How does a nanobody hold a largely helical surface where acidic side chains sit among hydrophobic ones? Carboxylates need polar partners when they lose water, while their nonpolar neighbors need a close fit. This site on the HigB-like toxin from Pseudomonas poses both problems.

Target sequence: MLTSKSFKSKALKRLNSGDVSKVHPDHVEVIQDILAIMKATSALQDVDLPGMRLHSWKGGGDKKAKTWSLDVSGNFRLLFKHDKETGLFYDLDYDDPH

Starting nanobody (VHH): QVQLVESGGGMVQPGGSLRLSCAASGFTVGSIIMSWVRRAPGKGPEWVSTIFGSRSYTSYADSVKGRFTISRDNAKNTLYLQMNSLKPEDTALYYCTAVILVTVGGVVRAKTYWGQGTQVTVSS

Backbone model:
């Protein structure tokens, strides 16, 4: 599930409301499909998509909340956290970790 | 009911080409993520390629980049994989997959559906 407070990235928040201008054109459809899944499900495993390599992200998050990563492209990642109790996806960020 | 039916497999010599098709039915076209996954003898599933949305953004495993092309014909509701410059290591059972939102017991889940697979054999 997503809320208006789920977005750390302003670019992703704008994309979620239909403004594609702040996201690389090659990434728009990938991210839109992932967001549609996150809006609809409460389950983390439902975003374990073929070819996207869902994995924990060592470089992010606080001590108590695991940050997850999905491969958008060779250089870009969709980063997020997931609350197991509420089913919320939050702290959504769009980043080039290199 | 969701149904994915692959076709176009066969035997081909190294360097040859094949075009796989996947006829899809029983779901609404839209935010559907479709992929090709292959399983070589004695190995687990290996992701090959994914196509996102109704448009042309595509992604490929490094082992097939430049040789394989994924495409989709929305009017025919059909997914394709054009395979060129085939190698013996491409020998596998090729599956079409689709990620579809379904409601189970009042809860929405993203479910991955699989076809039966089509065999591709590359040997001299």
């Amino acid at each position: 599930m997503l809320t208006s407070k789920s977005f750390k990235s302003k670019a992703l928040k704008r994309l979620n409301s239909g403004d594609v201008s702040k996201v690389h054109p090659d990434h728009v459809e990938v991210i839109q499909d992932i967001l549609a899944i996150m809006k609809a499900t409460s389950a983390l495993q439902d975003v374990d998509l073929p070819g996207m390599r869902l994995h924990s992200w060592k470089g992010g998050g606080d001590k108590k909340a695991k940050t997850w990563s999905l491969d958008v492209s060779g250089n870009f990642r969709l980063l997020f956290k997931h609350d197991k109790e509420t089913g919320l996806f939050y702290d959504l960020d769009y980043d080039d970790p290199h | 009911q969701v149904q994915l039916v692959e076709s176009g497999g066969g035997m081909v010599q190294p360097g040859g080409s094949l075009r796989l098709s996947c006829a899809a039915s029983g779901f609404t076209v839209g935010s559907i993520i479709m992929s090709w996954v292959r399983r070589a003898p004695g190995k687990g599933p290996e992701w090959v390629s994914t196509i996102f949305g109704s448009r042309s953004y595509t992604s490929y495993a490094d082992s097939v980049k430049g040789r394989f092309t994924i495409s989709r014909d929305n009017a025919k509701n059909t997914l394709y994989l054009q395979m060129n410059s085939l190698k013996p290591e491409d020998t596998a059972l090729y599956y079409c997959t689709a990620v579809i939102l379904v409601t189970v017991g009042g809860v929405v889940r993203a479910k991955t559906y699989w076809g039966q697979g089509t065999q591709v054999t590359v040997s001299s």

All structures and binding outcomes here are computed predictions, not measurements. Numbering runs sequentially along each chain, with no antibody scheme. Each mutant is made from, and compared with, the incumbent, the best design so far.

At the start, the binder's CDR2 faces target D26, E29, V30 and D33, and CDR1 also reaches D33. CDR3 covers target I37, A40, T41, A43, D46 and L49, while framework W47 rests on target P50 and G51.

The first mutation is R to Y at position 55 in CDR2, where arginine lies against target E29 and forms a salt bridge with it. In predicted binding, the mutant is on par with the incumbent and is not kept. Tyrosine retains the contact without the charge, so this salt bridge seems dispensable.

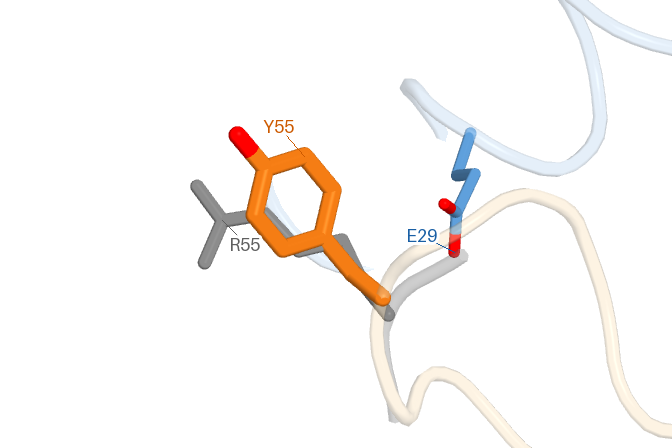
R to Y at position 55, with the old side chain gray, the new one orange and target E29 blue. Dashes in these pictures mark polar contacts in a single prediction; the text goes by what most predictions agree on, which may be fewer bonds.

Next is R to T at position 109 in CDR3, where arginine contacts target A43 and pairs with the charge of target D46. Introduced into the incumbent, it produces a predicted loss in binding. The mutant cannot be placed reliably, so its contacts are unknown, but threonine presumably lacks the reach and charge needed.

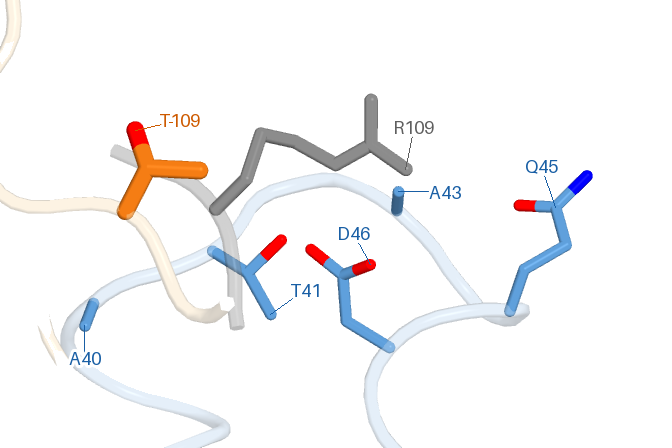
R to T at position 109, near target A43, Q45 and D46.

G to Y at position 53 alters a CDR2 residue whose backbone hydrogen-bonds to target D33. On this prediction, binding would be weaker. No dependable complex emerges, and the ring may be too large for a spot so close to the helix.

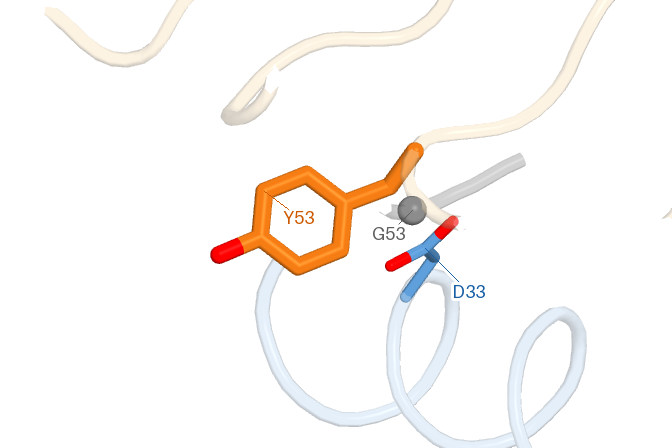
G to Y at position 53, beside target D33.

A to Y at position 110 replaces a CDR3 alanine that touches target I37 and D46, with a backbone hydrogen bond to the latter. In a word, the prediction is worse. The binding geometry is uncertain; added bulk plausibly holds the loop away from the target.

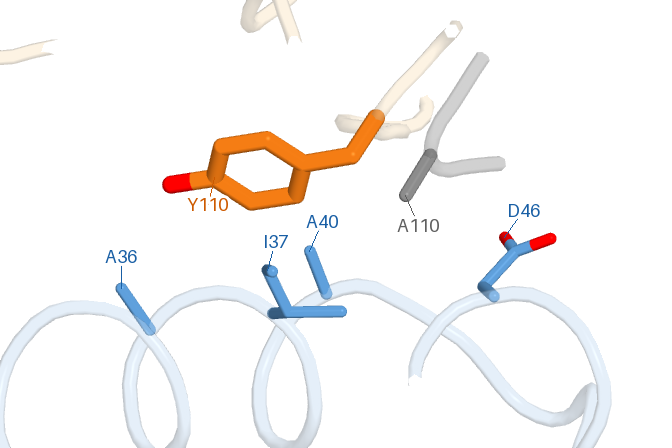
A to Y at position 110, with target A36, I37, A40 and D46.

In CDR2, Y to I at position 57 removes a tyrosine that leans on target D26 and hydrogen-bonds to the backbone of target V72. With isoleucine in place, the modelled target is engaged about as well as by the incumbent, which stays. Isoleucine touches target D26 and V30, so the added nonpolar contact may offset the lost bond.

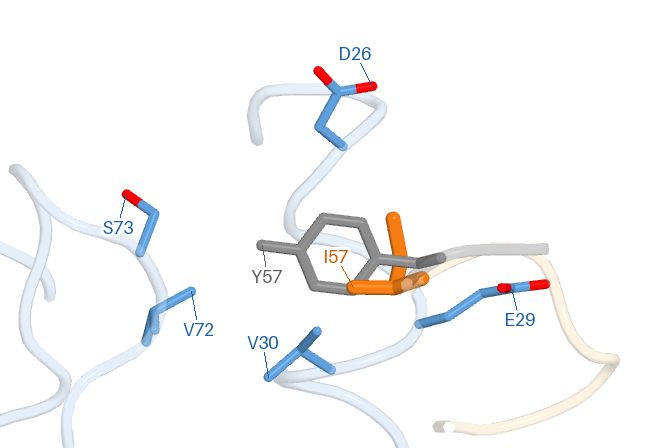
Y to I at position 57, among target D26, V30 and V72.

R to K at position 109 keeps a positive charge where arginine meets target A43 and bridges to target D46. For binding, this presumably makes the mutant inferior to the incumbent. No trustworthy arrangement is found. Charge alone seems insufficient, perhaps because arginine reaches farther and its flat guanidinium can pair with both carboxylate oxygens.

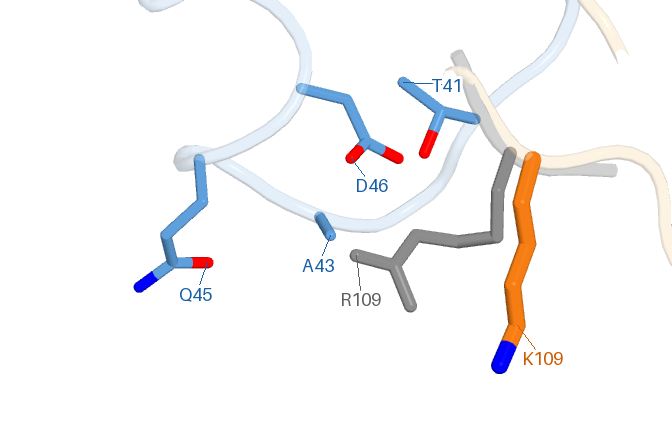
R to K at position 109, with target A43, Q45 and D46.

S to G at position 56 removes a CDR2 side chain from a residue that only grazes target E29. The mutation produces a gain in computed binding. G56 makes a backbone hydrogen bond to target E29, probably because glycine allows a turn geometry that is less accessible to serine. This mutant becomes the incumbent.

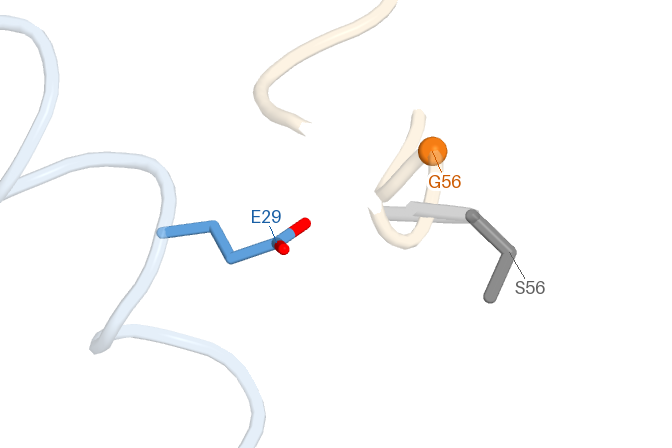
S to G at position 56, next to target E29.

F to L at position 52 replaces a CDR2 ring that rests on target V30 in the incumbent. On this prediction, binding would be much weaker. The mutant has no well-defined placement. Leucine is hydrophobic too, so the size and flat face of the ring probably matter.

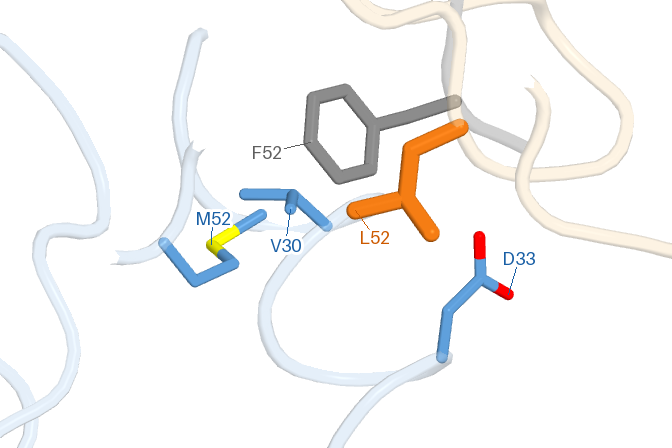
F to L at position 52, with target V30, D33 and M52.

R to N at position 109 puts a neutral amide where arginine touches target A43 and ion-pairs with target D46. The short verdict from the prediction is far worse. The contacts cannot be read with confidence, but a short hydrogen-bonding group is apparently no substitute for the long cation.

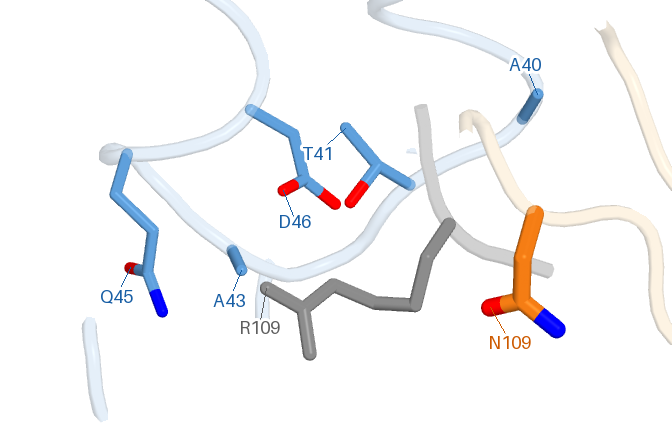
R to N at position 109, near target A40, A43 and D46.

R to E at position 109 reverses the charge facing target A43 and D46. With glutamate in place, the target is expected to be engaged far worse than by the incumbent. The complex is unresolved, though repulsion between neighboring carboxylates is a likely addition to the cost of losing arginine.

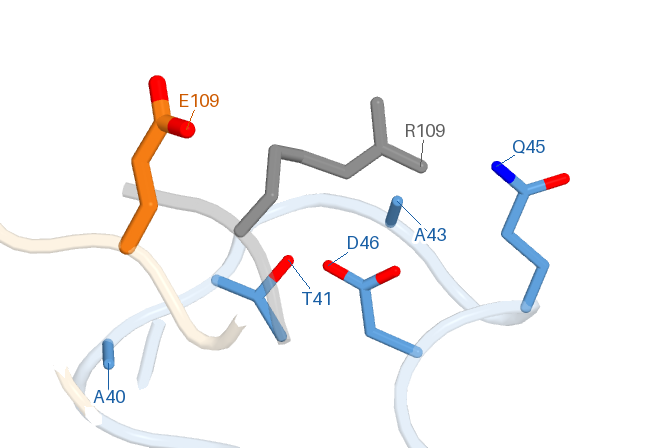
R to E at position 109, facing target A43, Q45 and D46.

In CDR1, I to Y at position 33 enlarges a side chain that sits against target D33. In predicted binding, the mutant is far inferior to the incumbent. It settles into no reliable orientation, and I suspect the space that fits isoleucine cannot take a long, rigid ring.

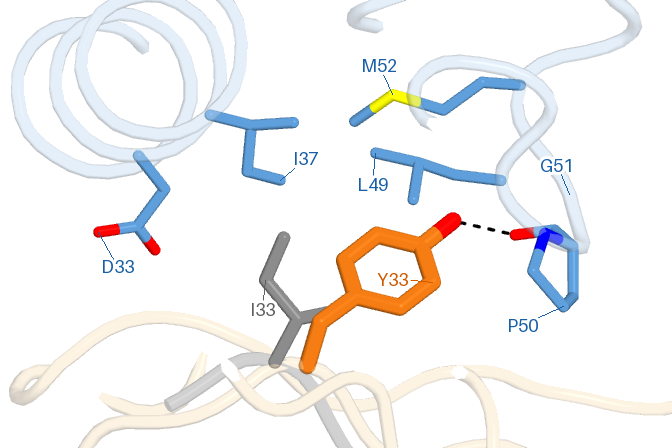
I to Y at binder position 33, with target D33, I37, L49 and M52.

G to T at position 53 adds a small polar side chain where only the backbone bonds to target D33. Introduced into the incumbent, it yields a predicted gain in binding. T53 keeps that bond, adds another hydrogen bond to the same aspartate and nestles against it. Binder S54 also gains contact with target E29, and binder R55 regains a salt bridge to it. Threonine seems small enough to fit where tyrosine may not, and its hydroxyl suits a carboxylate. The incumbent now carries T53 and G56.

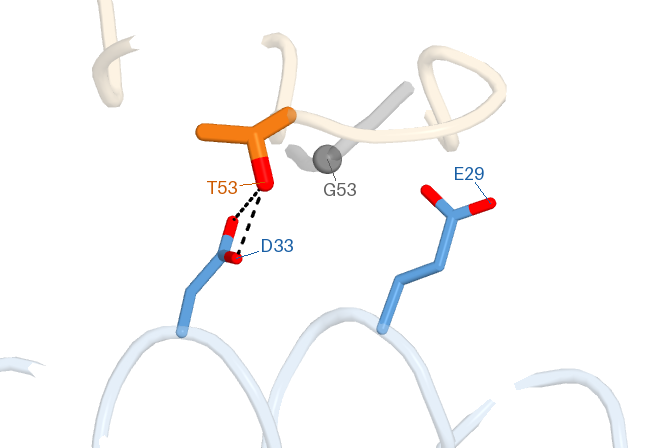
G to T at position 53, with target E29 and D33.

R to G at position 55 strips a residue that now meets target E29 through close contact, a salt bridge and a backbone hydrogen bond. Binding is predicted to weaken. Glycine hardly reaches target E29, binder S54 and G56 lose their interactions with it, and binder T53 no longer presses against target D33. In CDR1, I32 gains contact with target D33 and I37, and binder I33 with target I37. Since tyrosine is tolerated in the starting design, the likelier cause is a loosened, shifted loop rather than lost charge.

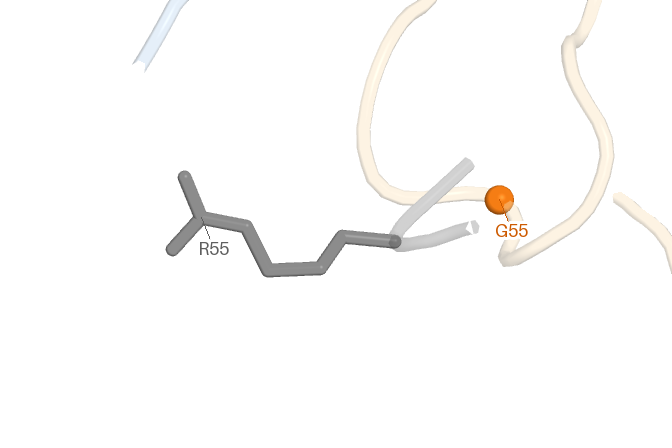
R to G at position 55, with the old binder laid onto the new pose.

R to S at position 109 leaves a small hydroxyl in place of the arginine that engages target A43 and D46. Summed up briefly, the computed result is much worse. No credible docking remains to inspect, but serine presumably shares the shortcomings of threonine and asparagine.

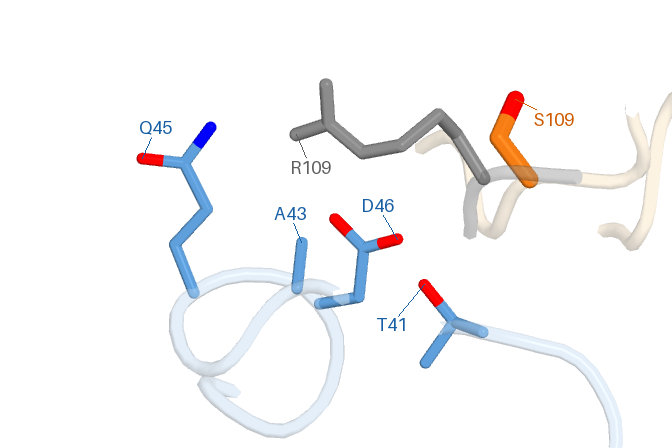
R to S at position 109, with the mutant laid onto the earlier design's pose near target A43 and D46.

F to K at position 52 swaps the ring, now lying on target V30 and D33, for a flexible cation. With lysine there, predicted engagement is far poorer than the incumbent's. The placement is uncertain. As with leucine, losing the aromatic surface seems costly, and the nearby acids apparently offer no compensation.

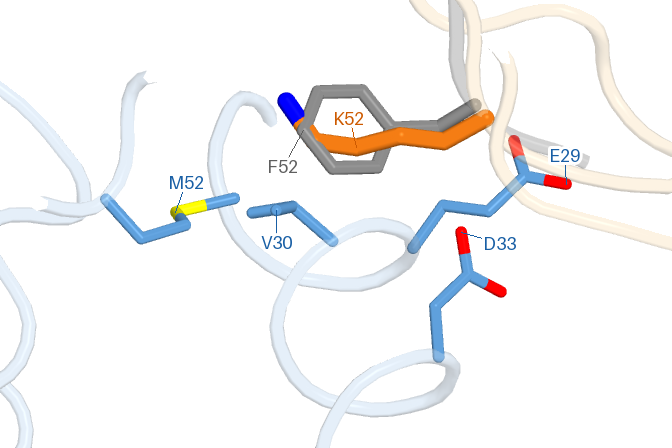
F to K at position 52, among target E29, V30, D33 and M52.

A to V at position 110 adds branching to a residue that touches target D46 and bonds to it through the backbone. This presumably makes the binder far inferior to the incumbent. Valine contacts target I37, A40 and D46, but the backbone bond disappears, as does the salt bridge from binder R55 to target E29. Together with the tyrosine result, this suggests that close backbone approach matters more here than extra hydrophobic contact.

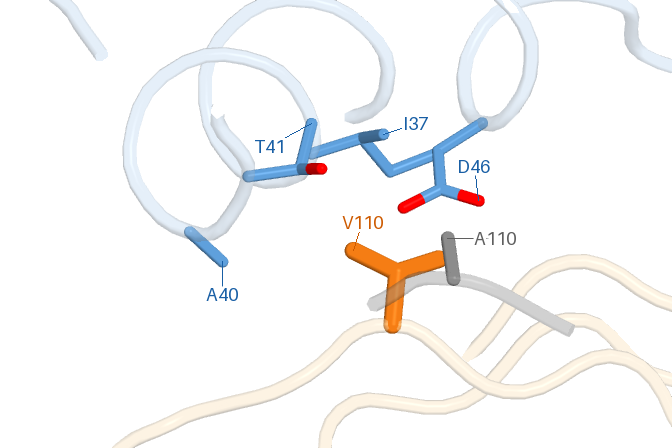
A to V at position 110, with target I37, A40, T41 and D46.

T to H at position 53 places an imidazole where threonine touches and hydrogen-bonds to target D33. The mutation produces a large loss in modelled binding. The contacts are indeterminate. Histidine can donate hydrogen bonds, so bulk is the likely difficulty, as with tyrosine at this position.

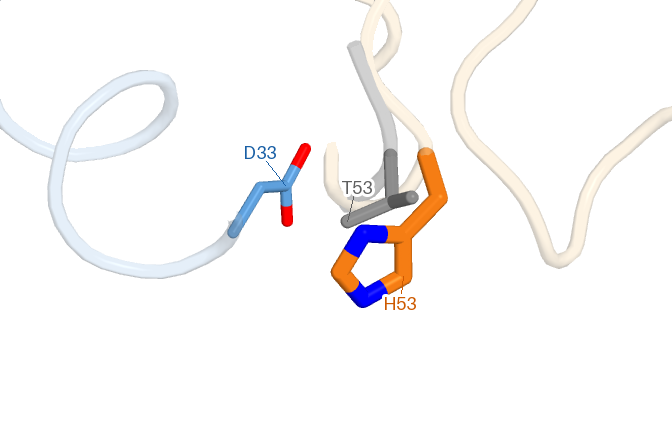
T to H at position 53, beside target D33.

In CDR3, V to E at position 108 changes a residue that covers target A40 and makes a backbone hydrogen bond to target T41. On this prediction, binding would be weaker. Glutamate merely brushes target A40, T41 and S42, and the bond is gone. A carboxylate probably prefers solvent to this small nonpolar patch.

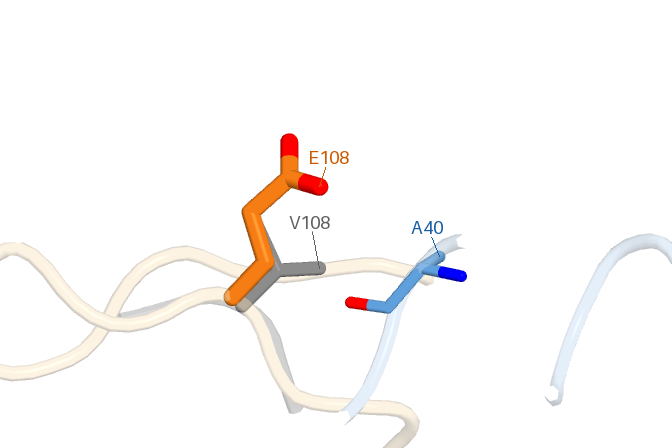
V to E at position 108, next to target A40.

I to V at position 32 shortens a CDR1 residue with no consistent target contact. In a word, the prediction is better. Valine makes no lasting contact either, but binder F52 now reaches target E29, and binder S54 trades simple contact with that glutamate for backbone and side-chain hydrogen bonds. The effect looks indirect: the smaller residue may let CDR2 settle, though the contacts do not show how. V32 is carried forward.

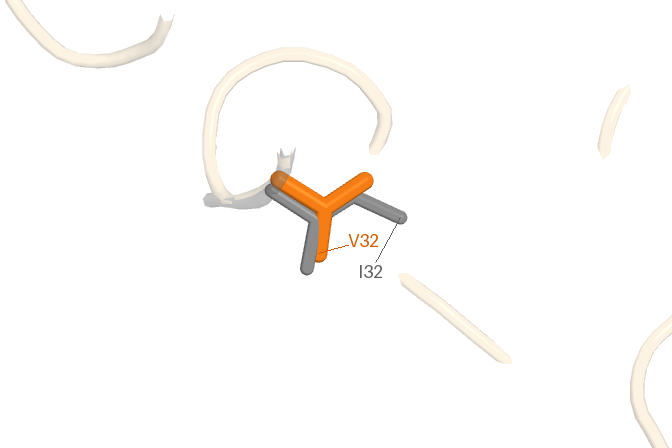
I to V at position 32 of the binder.

The best design overall combines I to V at position 32, G to T at position 53 and S to G at position 56. It is predicted to bind far better than the start, with a confidently modelled interface.

Final sequence: QVQLVESGGGMVQPGGSLRLSCAASGFTVGSVIMSWVRRAPGKGPEWVSTIFTSRGYTSYADSVKGRFTISRDNAKNTLYLQMNSLKPEDTALYYCTAVILVTVGGVVRAKTYWGQGTQVTVSS

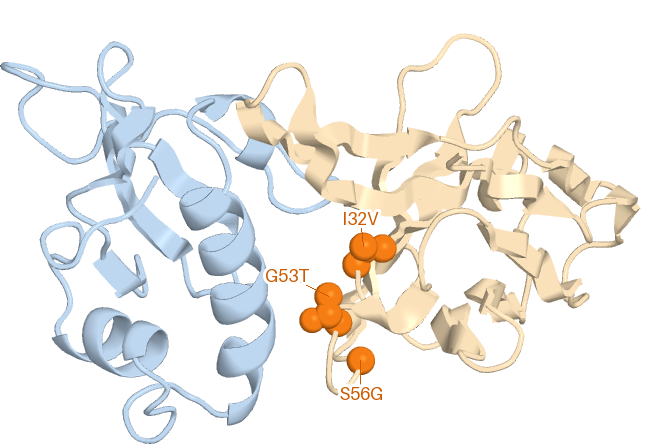
The whole final complex, with the target pale blue, the binder pale orange and the side chains that differ from the start as orange spheres.

The predictions favor a binder that meets target E29 and D33 with hydrogen bonds from a closely fitted CDR2. Binder residues 54 to 57 all make backbone bonds to target E29, and glycine is preferred to serine at 56. Position 53 favors a small hydroxyl-bearing threonine facing target D33, and position 52 an aromatic phenylalanine over target V30. There is some latitude at 55 and 57, where tyrosine and isoleucine respectively are neutral in the starting design. In CDR1, the preference is for valine at 32 and isoleucine at 33.

In CDR3, the predictions favor arginine at 109 to pair with target D46, alanine at 110 to keep the backbone near that aspartate, and nonpolar valine at 108 against target A40. Binder W47, V99 and L101 supply further hydrophobic contact, though no mutant tests them. The changes to avoid are replacing R109, even with lysine; rings at 33 or 53; added bulk at 110; leucine or lysine at 52; glycine at 55; and an acid at 108.